Substitutions in a minibinder against a hydrogenase iron-sulfur subunit

The target is a bacterial hydrogenase iron-sulfur subunit.

Target sequence: MTASEPQSAEITEPGHTGRQPRLVGFLCMSGAQVFNDLSHPARRRLPAHFTGIPVECLLQVHAREIFKALLYGADGILLAACASEFCRHTRAEVRQHVANLWRAMESYRIAPSRLRLEWISAREEEKFFRVLAEMQESLRRFPPLPAVKELGRNLTYCG

Starting binder sequence: SRREMIRLLLEDYAREFRRRGSRRSLRLAREAERVLRRLDRADDPLDVAEDVEALLDAFDEPD

All structures and binding outcomes here are computed predictions, with no experimental measurements behind them.

The first design makes the binder substitutions E50→L and D60→P, and predicted binding is weaker. Both sit in helix 3, where E50 only grazes target Y72 and D60 forms a salt bridge with target R64. The variant cannot be placed reliably on the target. Proline removes the charge and a backbone hydrogen-bond donor, which could be responsible, though the two substitutions are not tested apart. The starting binder remains the template, the sequence on which new designs are built.

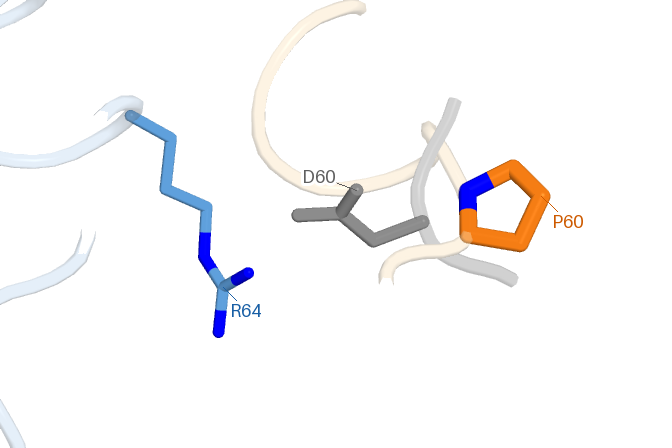
D60→P beside target R64, with the old side chain in gray, the new one in orange and the target in blue. Throughout, dashed lines are the polar contacts of just the one model drawn; the description keeps to bonds found in a majority of the models.

With L46→F and E50→P, the modelled interaction gets stronger. Binder F46 lies against target Y72 as the leucine did, and P50 still only brushes that tyrosine. The binder shifts, and its M5 loses contact with target L71. An aromatic ring may be a better partner for the tyrosine, or proline may reshape helix 3 usefully. Both substitutions enter the template.

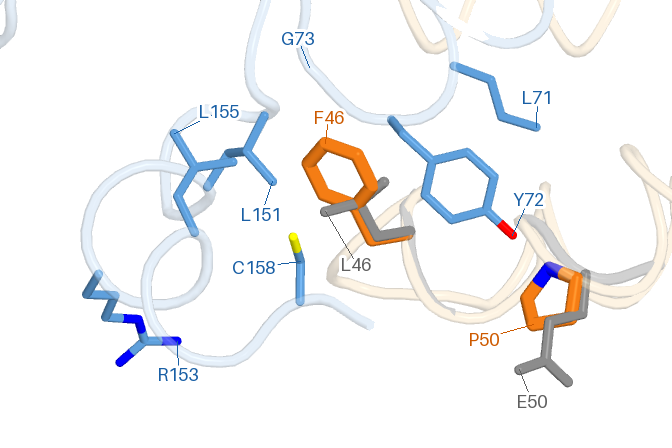
L46→F and E50→P, with target residues including L71, Y72 and G73.

Combining S1→A, R3→F, P45→E and D60→L makes predicted affinity fall sharply. No dependable binding geometry emerges. Of the original residues, only D60 has a substantial interface role, resting against target R64 and pairing with its charge. Leucine is similar in shape but cannot form a salt bridge, a plausible contributor to the decline.

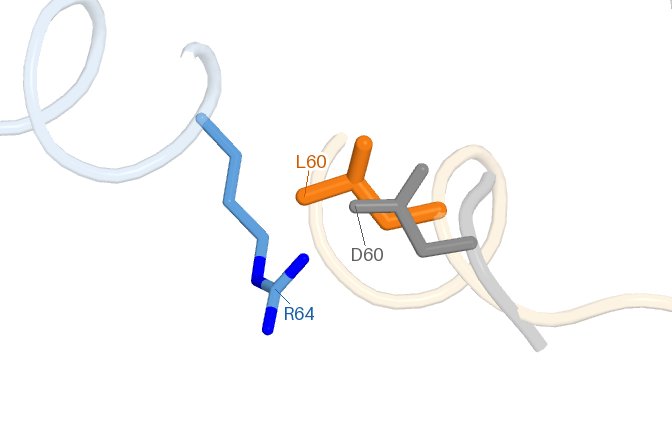
D60→L near target R64, with the variant overlaid on the template's pose.

The design carrying E4→R and V52→P ranks far worse, and its position on the target is uncertain. In the template, binder E4 lies against target R109 and binder V52 against target L71. Arginine would bring like charges together, while proline could distort the middle of helix 3 at a hydrophobic contact. Either might be enough.

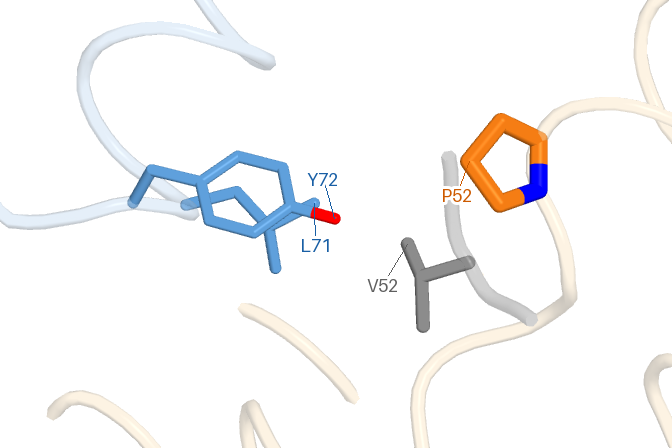
V52→P superimposed on the template's pose, beside target L71 and Y72.

Next come R38→E, D44→S, L56→M and D60→E, and predicted affinity rises. Binder positions 38 and 44 make no lasting target contact before or after. L56 leaned on target F67 and K68, whereas the more flexible M56 lies along target R64 and K68. Binder E60 keeps the salt bridge to R64 with a longer reach.

Elsewhere, binder M5 picks up target F67, binder F46 adds target L71 and G73, and binder R2 is no longer near the like charge of target R19. Better packing and less repulsion may both help, but no single substitution can take the credit. All four are carried forward.

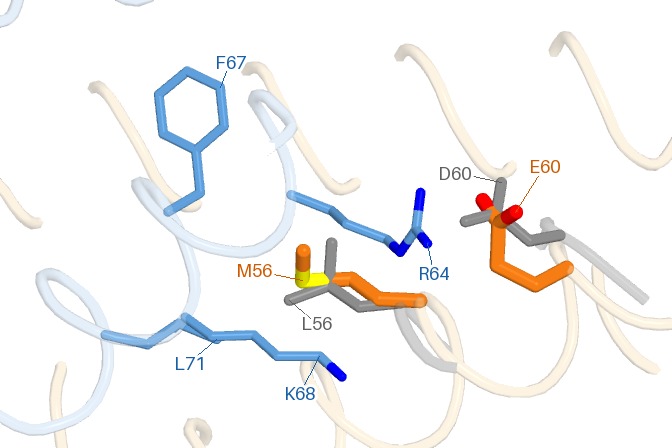
L56→M and D60→E among target R64, F67, K68 and L71, with the old binder overlaid on the new pose.

Together, E4→N, L9→I, A49→V and E60→W are predicted to diminish binding greatly, leaving no trustworthy pose. The substitutions at 4 and 60 remove the acids that pair with target R109 and R64. The others put β-branched side chains, which are less comfortable in helices, at packing sites: binder L9 meets target F67 and Y108, and binder A49 meets target L71 and Y72. The damage could come from several places.

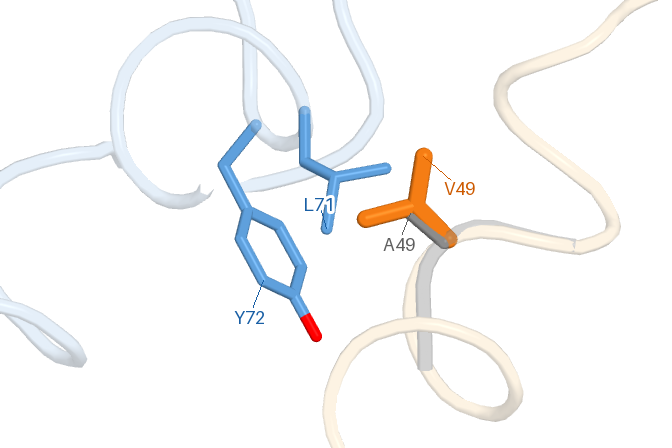
A49→V next to target L71 and Y72, with the variant placed on the template's pose.

Predicted binding is also much weaker with L8→R and A49→I, and again the complex is poorly defined. Binder L8, in helix 1, normally rests on target Y108, and an arginine there would bring positive charge near target R109. Isoleucine at 49 may crowd target L71 and Y72, where alanine needs room for only a methyl group.

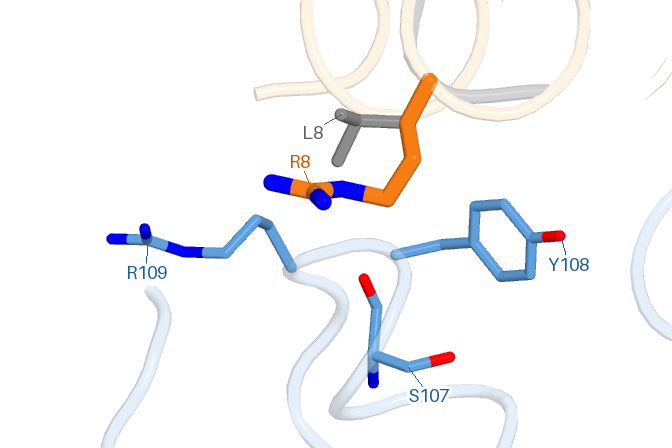
L8→R laid onto the template's pose, near target S107, Y108 and R109.

A design with D40→E and D43→S ranks better. These positions lie in binder helix 2 and the following loop, and neither engages the target consistently in either form. The only interface change is that binder F46 loses target L71, so the contacts do not explain the gain. This design becomes the template.

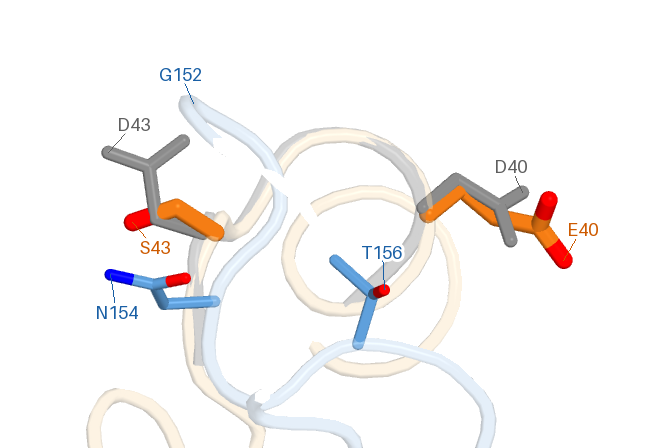
D43→S and D40→E with target G152, N154 and T156, the old binder superimposed on the new pose.

After D47→E and A54→I, the modelled interaction gets weaker. Both are in helix 3, without persistent target contacts before or after. The binder nevertheless moves, and its L9 comes away from target F67. The substitutions may act indirectly, by changing how the helices sit together.

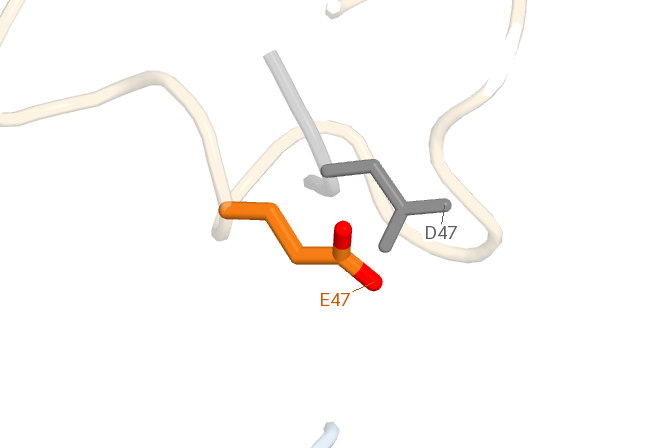
D47→E, with no target residue near enough to draw.

Predicted affinity falls steeply with R2→M, R3→Q, M5→Q and F46→E. In the template, binder R2 hydrogen-bonds to the backbone of target L70 and A74 and forms a salt bridge with target D75, none of which a methionine side chain can reproduce. Binder M5 nestles among target F67, L70 and I110, while binder F46 covers target Y72, G73 and P146. Polar replacements probably suit both patches poorly, and no reliable pose is found.

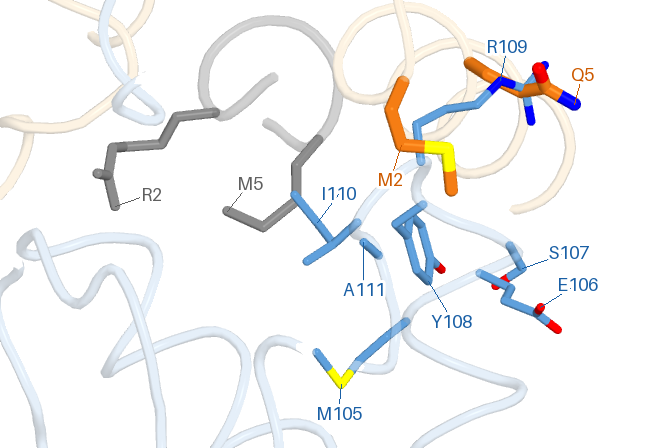
R2→M and M5→Q overlaid on the template's pose, with target residues including Y108, R109 and I110.

The set S43→P, F46→G, M56→I and E60→D ranks far worse. Glycine gives up the packing of the F46 ring, and as the binder shifts, its E4 and M5 stop packing against target R109 and F67, respectively. Binder I56 touches target F67 as well as R64 and K68, and binder D60 keeps the salt bridge to R64 but not the packing. Losing the ring is a plausible cause, though it is not isolated.

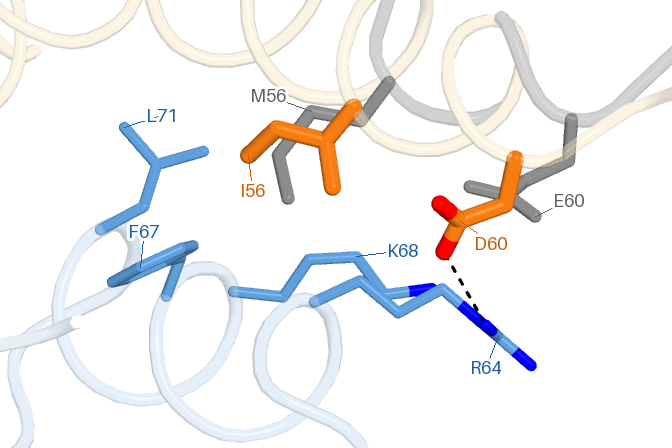
M56→I and E60→D beside target R64, F67, K68 and L71.

With R3→E and R23→P, predicted binding is essentially unchanged. Neither binder position, in helices 1 and 2 respectively, holds a stable contact with the target, which may be why a charge reversal and a proline are tolerated. The template stays as it is.

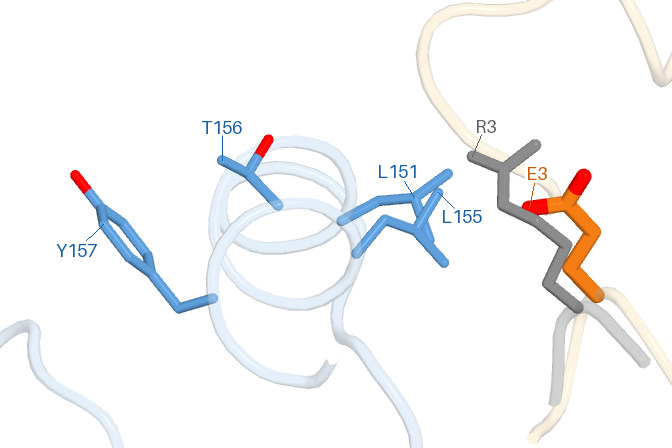
R3→E with target L151, L155, T156 and Y157.

Introducing S25→A, S43→P, D51→E and M56→I makes the modelled interaction much weaker. Only position 56 is in steady contact, and isoleucine still meets target R64 and K68. Yet the pose moves, and binder E4 and M5 again lose their packing on target R109 and F67. The earlier design with these same losses also carried S43→P and M56→I, suggesting that a stiffer loop or a branched residue at 56 disturbs the seating of helix 1.

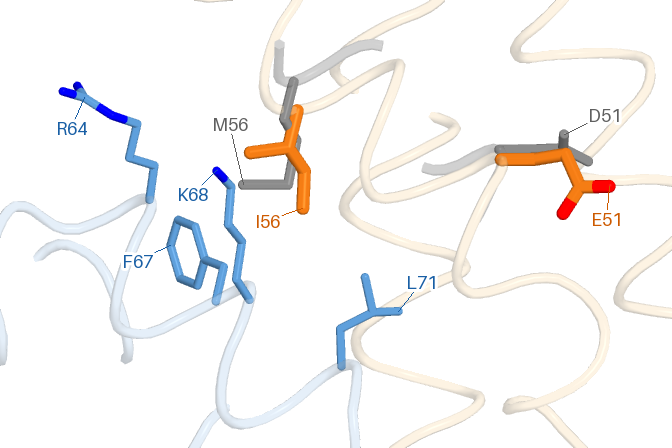
M56→I and D51→E with target R64, F67, K68 and L71.

The substitutions I6→V, S43→P, P50→D and E60→V bring a large fall in predicted affinity, with no well-defined complex. Valine shortens the binder side chain that reaches target L71 from position 6, and at 60 it cannot pair with the charge of target R64. Every design so far that removes the acid at 60 has lacked a reliable pose, although each also carries other substitutions.

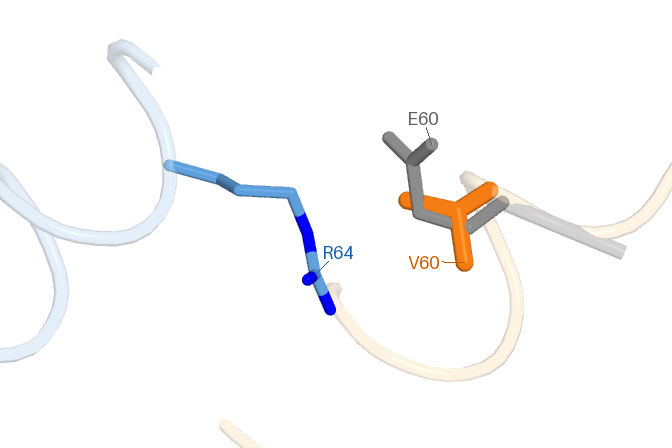
E60→V near target R64, with the variant set onto the template's pose.

Pairing Y13→F with A54→I gives much weaker predicted binding. Neither binder position has a sustained target contact, and the only interface change, binder M56 gaining target F67, does not account for the result. A54→I has now appeared in two weaker designs, so its extra bulk may be unwelcome within the binder, but loss of the Y13 hydroxyl could matter too.

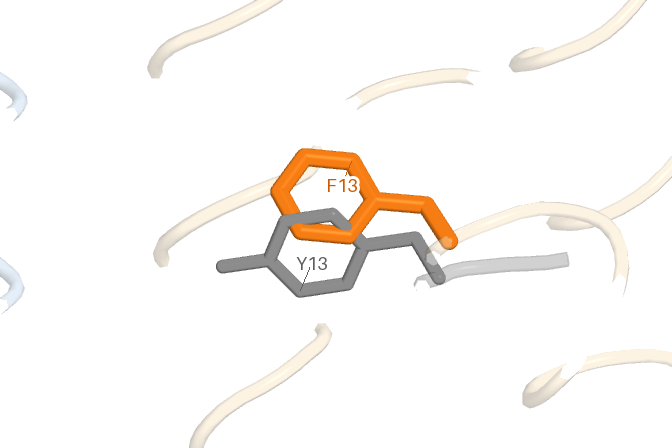
Y13→F, with no target residue within drawing distance.

In helix 1, R2→Y and E4→K are predicted to diminish binding severely, and the binder's placement becomes uncertain. Tyrosine lacks the charged group with which R2 can engage both target D75 and the nearby backbone. Lysine at 4 would turn an attraction to target R109 into a repulsion. The pair probably spoils the charge matching at this end of the helix.

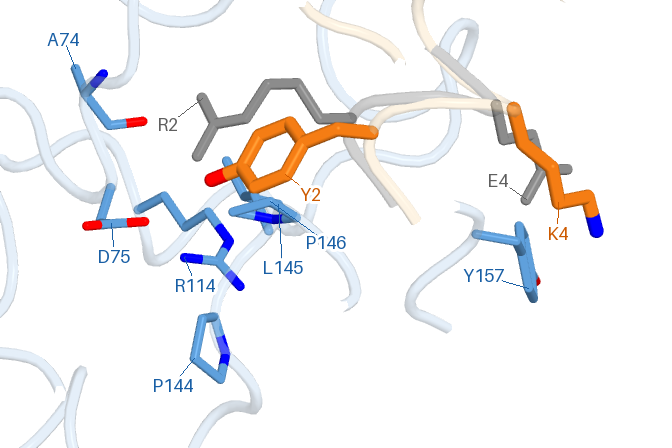
R2→Y and E4→K on the template's pose, with target residues including A74, D75, R114 and L145.

A design with R3→L, S44→V, A49→G and E53→Q ranks far worse and yields no convincing pose. Glycine removes the methyl group that binder A49 sets against target L71 and Y72, and it tends to loosen helices. Binder E53 lies against target K68 and hydrogen-bonds to Y72. Glutamine could keep such a bond, but would give up the negative charge beside the lysine.

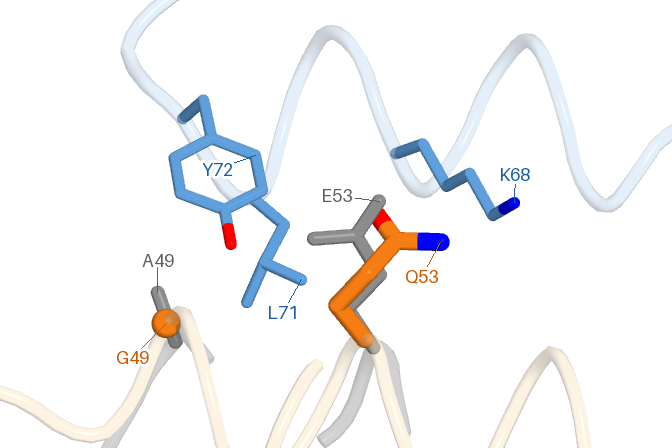
E53→Q and A49→G overlaid on the template's pose, beside target K68, L71 and Y72.

With A42→L and E53→D, predicted affinity falls a long way. Binder D53 keeps the contacts with target K68 and Y72 and even adds a salt bridge to K68, while L42, in the loop, has no regular target partner. However, the binder shifts, bringing its F46 onto target L71 and its R2 close to the like charge of target R114. The shorter acid or the altered loop may impose a poorer overall fit, which an added salt bridge does not rescue.

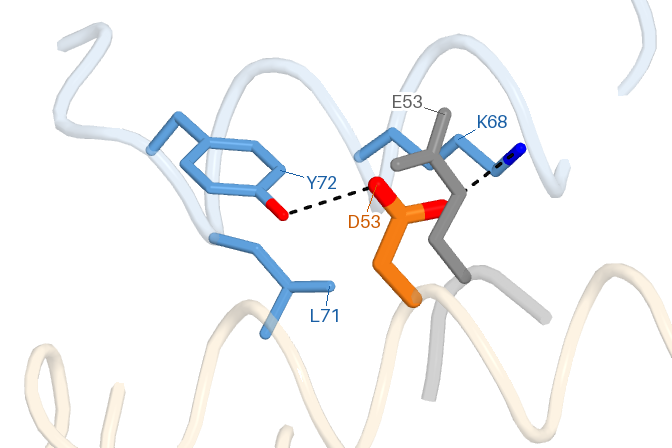
E53→D with target K68, L71 and Y72.

The modelled interaction gets weaker with S43→N and F46→I. Binder position 43 stays out of steady contact, and I46 fails to hold the contacts that phenylalanine made with target Y72, G73 and P146. The pose changes, and binder M56 gains target F67. Hydrophobicity alone seems insufficient at 46, where the ring's reach and flat shape may matter.

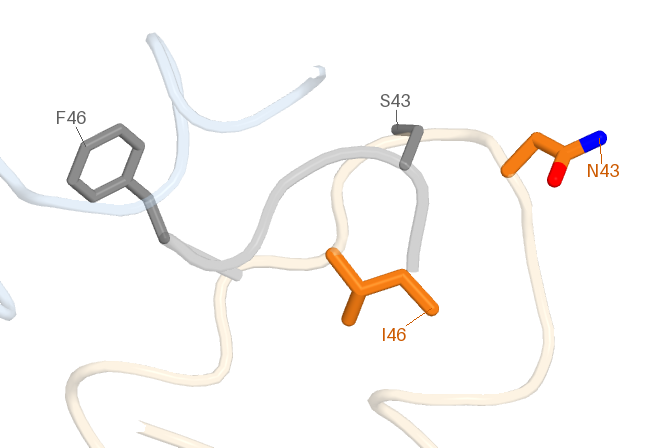
F46→I and S43→N, with the old binder laid onto the new pose and no target residue close enough to show.

The best design overall is the template established by D40→E and D43→S, which also carries R38→E, D44→S, L46→F, E50→P, L56→M and D60→E. It ranks far better than the starting binder, and its interface is predicted with confidence.

Final binder sequence: SRREMIRLLLEDYAREFRRRGSRRSLRLAREAERVLRELERASSPFDVAPDVEALMDAFEEPD

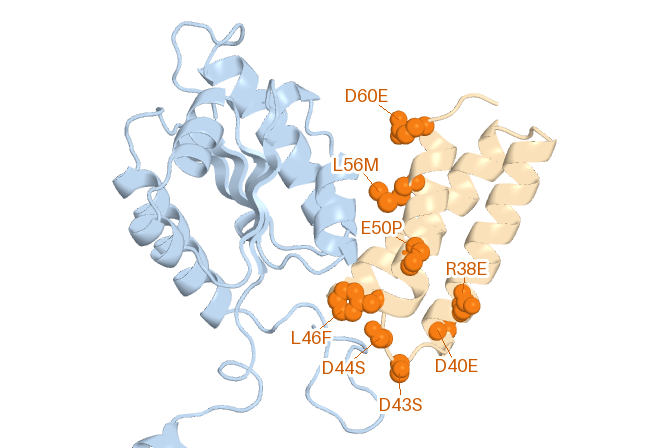
The whole final complex, with the target in pale blue, the binder in pale orange and side chains that differ from the start as orange spheres.

Against this target, the predictions favor hydrophobic packing from two helices, bordered by matched charges. In binder helix 1, M5, I6, L8 and L9 cover the patch formed by target F67, L70, L71, Y108 and I110, while binder D12 hydrogen-bonds to Y108. In helix 3, the favored arrangement has an aromatic ring at 46 against target Y72, a small alanine at 49 and valine at 52 against target L71, and a flexible methionine at 56 along target R64 and K68.

Around that patch, the models favor arginine at binder position 2 for target D75 and the neighboring backbone, and acids at 4, 57 and 60 for target R109, K68 and R64, respectively. Glutamate at binder position 53 supplies a hydrogen bond to target Y72.

Because substitutions always come in groups, the warnings about individual positions are inferences, and residues outside the interface also appear to matter. The predictions favor designs that avoid removing or reversing the charges at 2, 4 and 60, putting polar residues at 5, 8 or 46, or giving up the ring at 46. They also lean against changing the size of residue 49, placing proline at 43 or 52, and using isoleucine at 54 or 56.